Mutational analysis of a nanobody designed against a Kribbella Aha1-like protein

The target was the Activator of Hsp90 ATPase homologue 1/2-like C-terminal domain-containing protein from Kribbella.

Target sequence: MQKMTVVVPLRPERATTVFTQALQLEGAVGTRLYDAAGAWRGTVSDWDPARSLSFTWHPDRDPQRADHVTVAFEPVADGTYLHLTTTGDGTYWQELLAELSSRG

Starting nanobody, numbered sequentially rather than by an antibody scheme: EVQLQASGGGLVQPGGSLRLSCAASGITSSINSMSWYRQAPGKQREVVATIIGDDNTRYQDSVEGRFTISRDMAKNTVYLQMNSLKPEDTAVYFCNAFSVLGGPKSYWGQGTQVTVSS

Modelled complex:
Amino acid sequence: MQKMTVVVPLRPERATTVFTQALQLEGAVGTRLYDAAGAWRGTVSDWDPARSLSFTWHPDRDPQRADHVTVAFEPVADGTYLHLTTTGDGTYWQELLAELSSRG
Amino acid sequence: EVQLQASGGGLVQPGGSLRLSCAASGITSSINSMSWYRQAPGKQREVVATIIGDDNTRYQDSVEGRFTISRDMAKNTVYLQMNSLKPEDTAVYFCNAFSVLGGPKSYWGQGTQVTVSS
Repeated sequence: MQKMTVVVPLRPERATTVFTQALQLEGAVGTRLYDAAGAWRGTVSDWDPARSLSFTWHPDRDPQRADHVTVAFEPVADGTYLHLTTTGDGTYWQELLAELSSRG
Repeated sequence: EVQLQASGGGLVQPGGSLRLSCAASGITSSINSMSWYRQAPGKQREVVATIIGDDNTRYQDSVEGRFTISRDMAKNTVYLQMNSLKPEDTAVYFCNAFSVLGGPKSYWGQGTQVTVSS
């Protein structure tokens, strides 16, 4: 289990939108996540708008052997903290969160 | 479970100071951060100051330099020192504790009125 946190200078609703757009995710529980080439990378397993999002993550892997990722969106002064946990390797997520935190 | 008890509001003139206090009890080890929110008439509740852990602080631009959030870990109490108060700071102030253990959850104290008027 790896944990990481970044702050973005956005309200929780906007932070959720920016995060889900970065994953090309739109929809509800059961919605699939795809990469730019259209390959299935995961599935939304839980969604509480502007509060939390959970999904499976299995790029180039058997979907039954997926990582489980959860993001919590914490309102803070002048921003939102994104708390991400993953059961797998966190390198992709650290890079993604770093890119999101650099947006103004 | 976490319970929050806030106090310290009042009426002050512009340029004055107030100190708000918020005491936390219950399972306080689950708290990731504590914040002060405010809500002015006709506006949405907004977070003005946050302390993460014991010394990592964030402020809304409009209060930075005038407000200071701090925490006494021994007393499980968070404070908001409000200096150089302006009429636009008039609002009901609420303390909040946020936990991510077992999913995101907020705990709220009762509001305390702050009024800045000449």

All structures and binding effects were computed, not measured.

The first variant changed the binder's serine 33 to isoleucine, asparagine 56 to valine and proline 104 to lysine. Ser33 had hydrogen-bonded to target Glu74, Asn56 had grazed Tyr81, and Pro104 had rested on target Ser52 and Ala72, its backbone bonding to Arg51. Within the binder, these changes decreased predicted affinity. No reliable pose emerged, possibly because isoleucine cannot hydrogen-bond to Glu74 and lysine brought positive charge near Arg51.

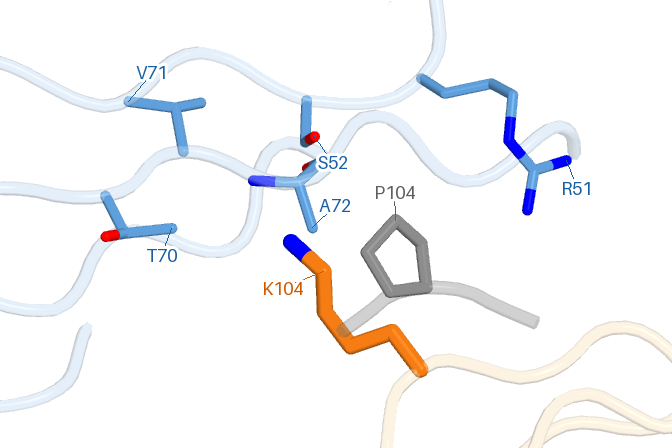
Proline 104 to lysine, overlaid on the earlier pose near target Arg51, Ser52 and Ala72, with the old side chain gray, the new one orange and target residues blue. Here and below, any dashes link polar atoms that lie close in one sampled model; the text follows the consensus of the predictions, so the two can differ.

The next variant changed threonine 57 to alanine, arginine 58 to lysine and valine 100 to isoleucine. Thr57 had made no steady contact, and Val100 had touched target His83. Arg58 had lain against Val7 and Ala77, hydrogen-bonding to the backbone of the Ala77–Asp78 loop. The variant's predicted affinity decreased, and its pose was uncertain. Lysine kept the charge but may not have reproduced arginine's hydrogen bonds.

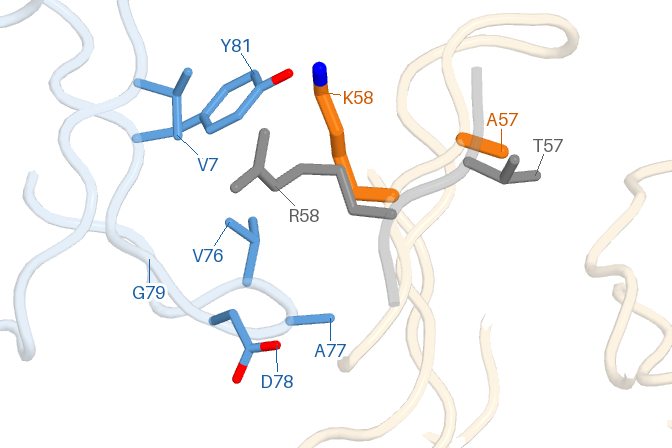
Arginine 58 to lysine and threonine 57 to alanine, near target Val7, Ala77 and Asp78.

Serine 33 to arginine was combined with phenylalanine 98 to histidine and lysine 105 to aspartate. Ser33 and Phe98 had both engaged target Glu74, whereas Lys105 had no lasting contact. With these mutations, modelled binding appeared greatly diminished, and the binder could not be placed confidently. Although arginine complements glutamate in charge, it may have been too large here.

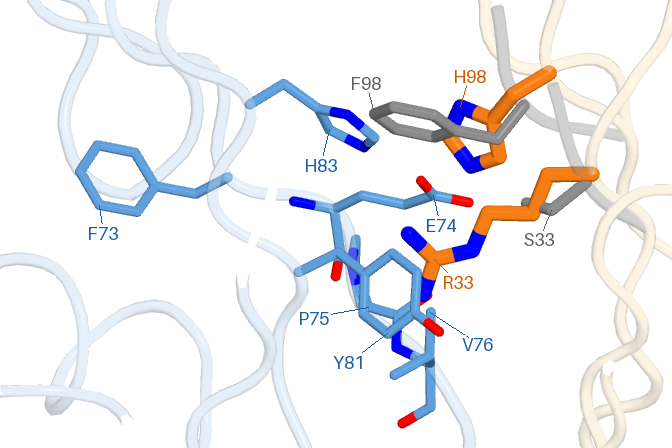
Phenylalanine 98 to histidine and serine 33 to arginine, overlaid on the earlier pose near target Glu74, Tyr81 and His83.

Another variant changed serine 33 to aspartate, threonine 50 to isoleucine and isoleucine 52 to phenylalanine. Ser33 had bonded to target Glu74, Thr50 had touched Val76 and bonded to the Ala77 backbone, and Ile52 had met Tyr81. The prediction was a much worse binder, without a dependable pose. Repulsion from Glu74 or added bulk in CDR2 could have contributed.

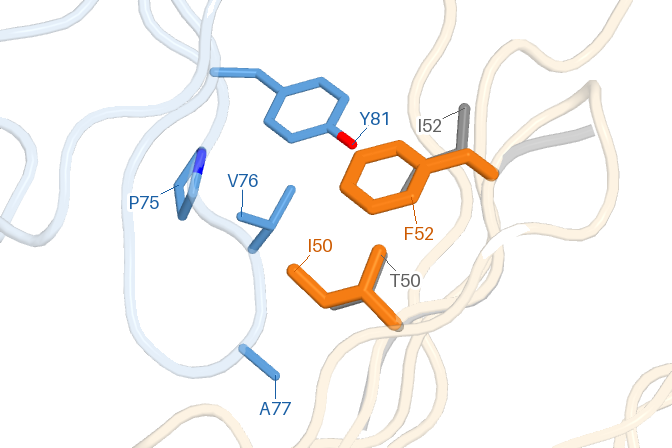
Isoleucine 52 to phenylalanine and threonine 50 to isoleucine, overlaid on the earlier pose near target Val76, Ala77 and Tyr81.

Threonine 50 to serine, glycine 53 to aspartate and arginine 58 to asparagine were tested together. Thr50 and Arg58 had both bonded to the target's loop backbone, while Gly53 had no steady partner. These changes greatly increased predicted affinity, and the variant became the working design. Ser50 lost its bond to Ala77 but packed against Val76 and Tyr81. Asn58 kept the backbone bonds to Ala77 and Asp78, and Asp53 made no steady contact. Elsewhere, binder Ser33 gained contact with Tyr81, Ile52 with Thr5, and Phe98 with Ala72. Smaller side chains at 50 and 58 may have allowed closer seating, although neither mutation was isolated.

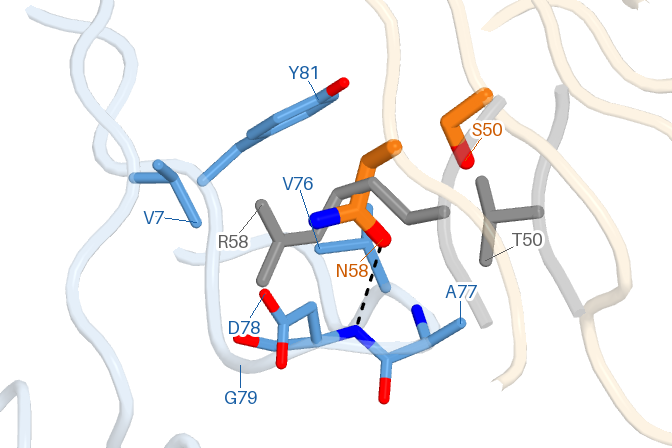
Arginine 58 to asparagine and threonine 50 to serine, near target Val76, Ala77, Asp78 and Tyr81.

On this background, a variant changed serine 29 to phenylalanine, serine 33 to glutamate and isoleucine 51 to leucine. Ser29 had no stable contact, Ser33 had engaged target Glu74 and Tyr81, and Ile51 had brushed Tyr81. The variant's computed affinity decreased sharply, and no trustworthy pose was found. A longer, acidic side chain beside Glu74 was a plausible cause.

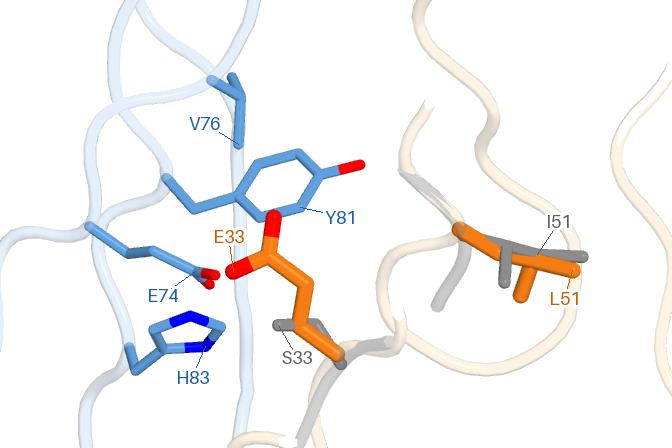
Serine 33 to glutamate and isoleucine 51 to leucine, overlaid on the earlier pose near target Glu74 and Tyr81.

Asparagine 58 to lysine was tested alone. Asn58 had packed against target Val76 and Asp78 and bonded to the loop backbone. With lysine present, predicted binding appeared diminished. Lys58 lay against Tyr81 and made neither backbone bond. This suggested that a short amide, able to donate and accept hydrogen bonds, suited the loop better than a flexible positive side chain, despite the nearby Asp78.

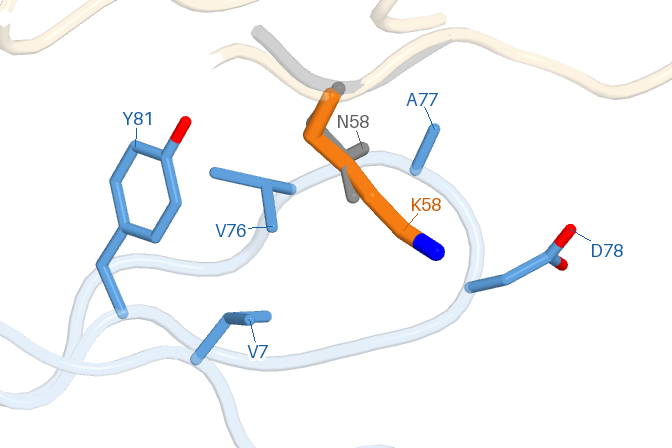
Asparagine 58 to lysine, near target Ala77, Asp78 and Tyr81.

The following variant changed tyrosine 59 to valine, asparagine 96 to glycine and leucine 101 to glutamate. Tyr59 had grazed target Ala77 and Asp78, Asn96 had grazed Glu74, and Leu101 had no steady contact. The result was a better predicted binder, which became the working design. Val59 remained marginal, and neither Gly96 nor Glu101 steadily touched the target. Binder Asn58 gained packing against Tyr81, but the mutated residues' own contacts did not explain the improvement.

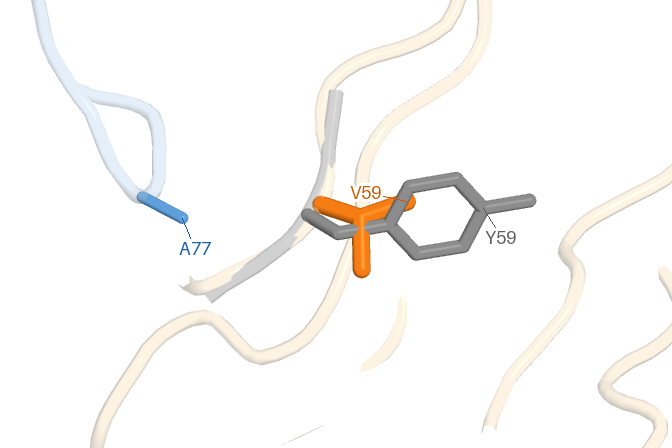
Tyrosine 59 to valine, near target Ala77.

Serine 30 to valine was combined with valine 59 to isoleucine and valine 100 to leucine. Ser30 had hydrogen-bonded to target Lys3, Val59 had skimmed the loop, and Val100 had touched Ala72 and His83. These changes decreased the binder's predicted affinity. Val30 only brushed Lys3, Ile59 stayed peripheral, and Leu100 kept His83 while exchanging Ala72 for Thr70. Losing the hydroxyl that bonded to Lys3 may have contributed.

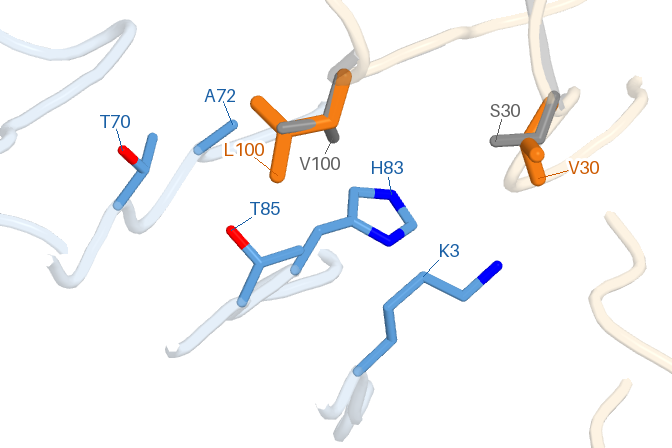
Valine 100 to leucine and serine 30 to valine, near target Lys3, Thr70, Ala72 and His83.

A further variant changed asparagine 32 to serine, isoleucine 52 to phenylalanine and asparagine 58 to isoleucine. Asn32 had lightly touched target His83, Ile52 had packed against Thr5 and Tyr81, and Asn58 had bonded to the loop. Its predicted affinity fell steeply, and its placement was unreliable. Isoleucine could not replace the amide's hydrogen bonds, and phenylalanine may have crowded Tyr81.

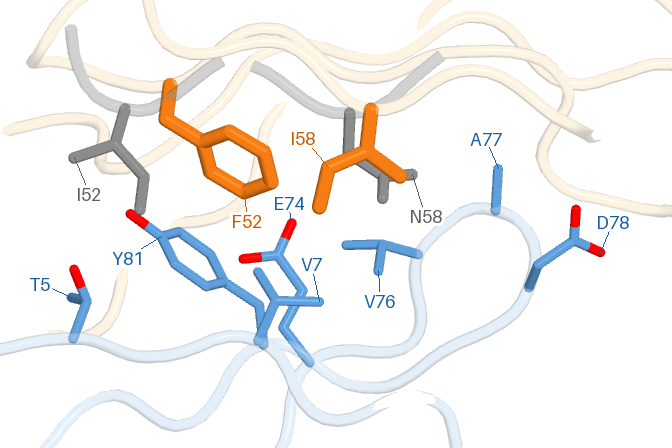
Asparagine 58 to isoleucine and isoleucine 52 to phenylalanine, near target Thr5, Ala77, Asp78 and Tyr81.

Serine 33 to asparagine was tested with serine 35 to lysine and phenylalanine 98 to isoleucine. All three original residues had reached target Glu74, Ser35 only slightly, and Phe98 had also covered Ala72 and His83. In this variant, modelled binding appeared greatly diminished, with no credible pose. Larger polar side chains may have crowded Glu74, while isoleucine lacked the ring's broad packing surface.

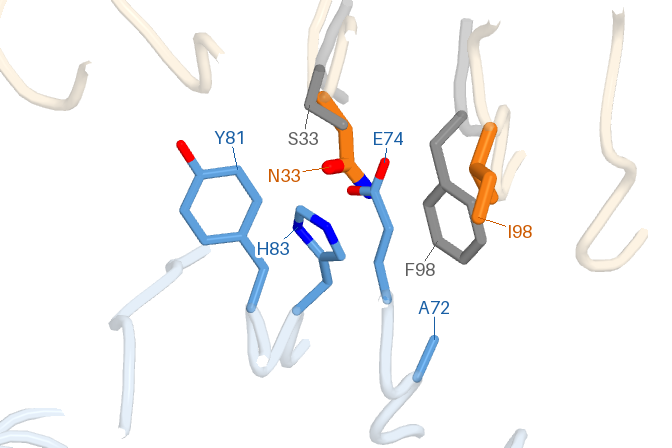
Phenylalanine 98 to isoleucine and serine 33 to asparagine, overlaid on the earlier pose near target Ala72, Glu74 and His83.

The next variant changed serine 50 to threonine, isoleucine 52 to leucine and asparagine 58 to arginine. All three positions had packed against target Tyr81, with Ser50 also bonding to it through the binder's backbone and Asn58 to the loop. The prediction was a much worse binder, with an unresolved pose. Restoring the larger starting residues at 50 and 58 may have undone the closer fit.

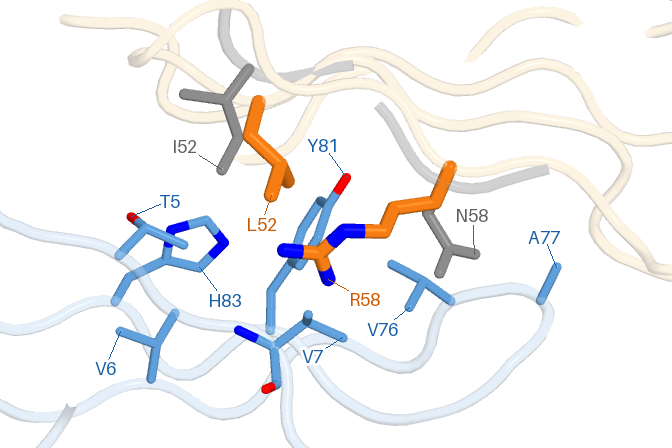
Asparagine 58 to arginine and isoleucine 52 to leucine, overlaid on the earlier pose near target Thr5, Ala77 and Tyr81.

Isoleucine 52 to leucine was then tested alone, at a position that had contacted target Thr5 and Tyr81. The change increased predicted affinity and entered the working design. Leu52 kept both partners, and binder Asp53 gained a salt bridge to target Lys3, although Val47 lost contact with Ala77 and Ser50 with Val76. Moving the branch point away from the backbone may have let CDR2 settle toward Lys3. The result also pointed to positions 50 and 58 as the source of the preceding loss.

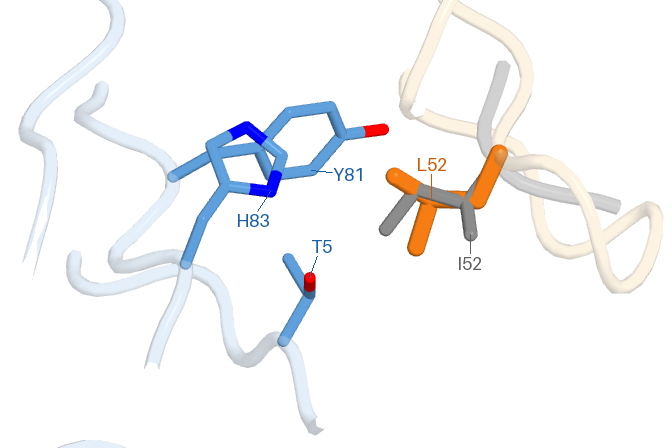
Isoleucine 52 to leucine, near target Thr5, Tyr81 and His83.

Serine 33 to valine was combined with aspartate 53 to proline and threonine 57 to isoleucine. Ser33 had bonded to target Glu74, Asp53 had paired with Lys3, and Thr57 had grazed Tyr81. The variant's computed affinity decreased greatly, and no confident pose was obtained. Removing the groups that bound Glu74 and Lys3 was a likely reason, and proline may also have distorted CDR2.

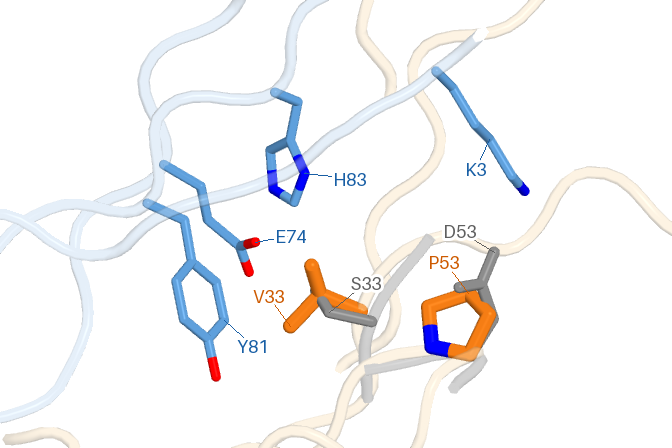
Serine 33 to valine and aspartate 53 to proline, overlaid on the earlier pose near target Lys3, Glu74 and Tyr81.

Another variant changed asparagine 32 to alanine, leucine 52 to methionine and asparagine 58 to glycine. Asn32 had brushed target Lys3 and His83, Leu52 had touched Thr5 and Tyr81, and Asn58 had bonded to Ala77 and packed against Tyr81. With these mutations, predicted binding appeared much weaker, and the pose was doubtful. Glycine removed the amide altogether, and flexible methionine may have packed less firmly.

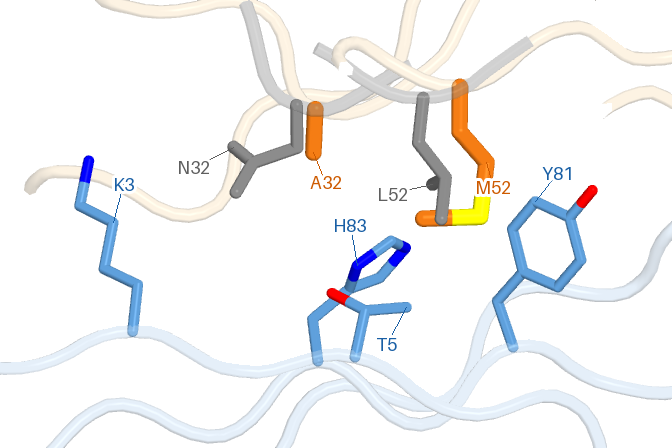
Leucine 52 to methionine and asparagine 32 to alanine, near target Lys3, Thr5, Tyr81 and His83.

Serine 35 to leucine, serine 50 to glycine and leucine 52 to phenylalanine were tested together. Ser35 had grazed target Glu74, while Ser50 and Leu52 had rested against Tyr81. The outcome was a much worse predicted binder that could not be positioned reliably. Leucine beside the acidic Glu74, or altered packing around Tyr81, may have been responsible.

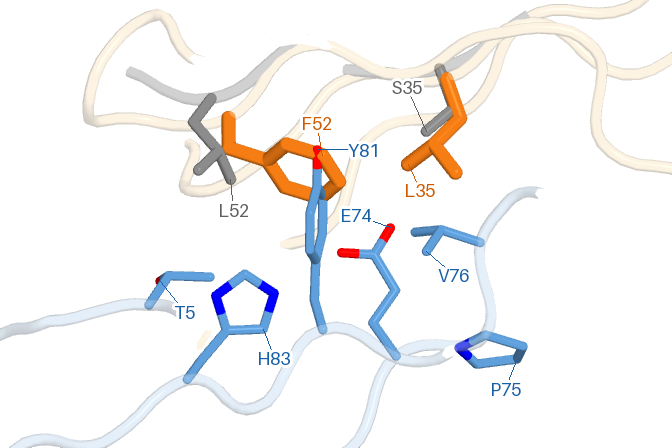
Leucine 52 to phenylalanine and serine 35 to leucine, overlaid on the earlier pose near target Thr5, Glu74 and Tyr81.

The best design was the working design that carried Ser50, Leu52, Asp53, Asn58, Val59, Gly96 and Glu101. It had a confidently modelled interface and was predicted to bind far better than the starting nanobody.

Final sequence: EVQLQASGGGLVQPGGSLRLSCAASGITSSINSMSWYRQAPGKQREVVASILDDDNTNVQDSVEGRFTISRDMAKNTVYLQMNSLKPEDTAVYFCGAFSVEGGPKSYWGQGTQVTVSS

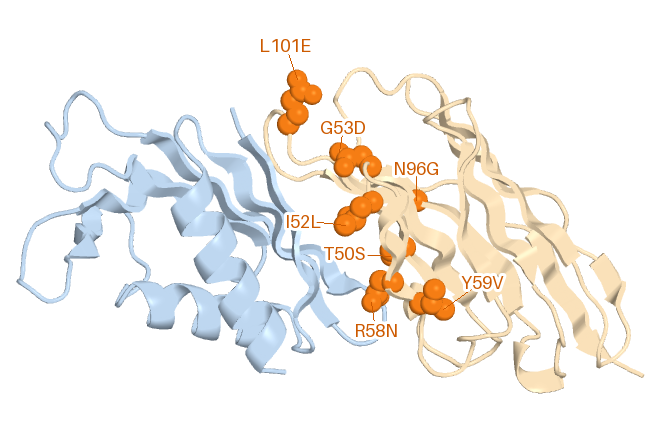
The final complex, with the target pale blue, the binder pale orange and side chains that differ from the start shown as orange spheres.

Overall, the predictions favored compact side chains around target Tyr81, supplied by binder Ser33, Ser50, Leu52 and Asn58. Single mutations supported leucine over isoleucine at 52 and asparagine over lysine at 58, where the amide bonded to the target's loop backbone. The favored design also offered a small hydroxyl at 33 to Glu74 and a carboxylate at 53 to Lys3. Binder Phe98, Val100 and Pro104 provided nonpolar packing over the strands bearing target Ser52, Ala72, Glu74 and His83.

The predictions disfavored larger, charged or nonpolar replacements for Ser33, phenylalanine at 52, loss of the amide at 58 and loss of the phenyl ring at 98. Apart from lysine at 58, these appeared only alongside other mutations, so their individual costs remained uncertain.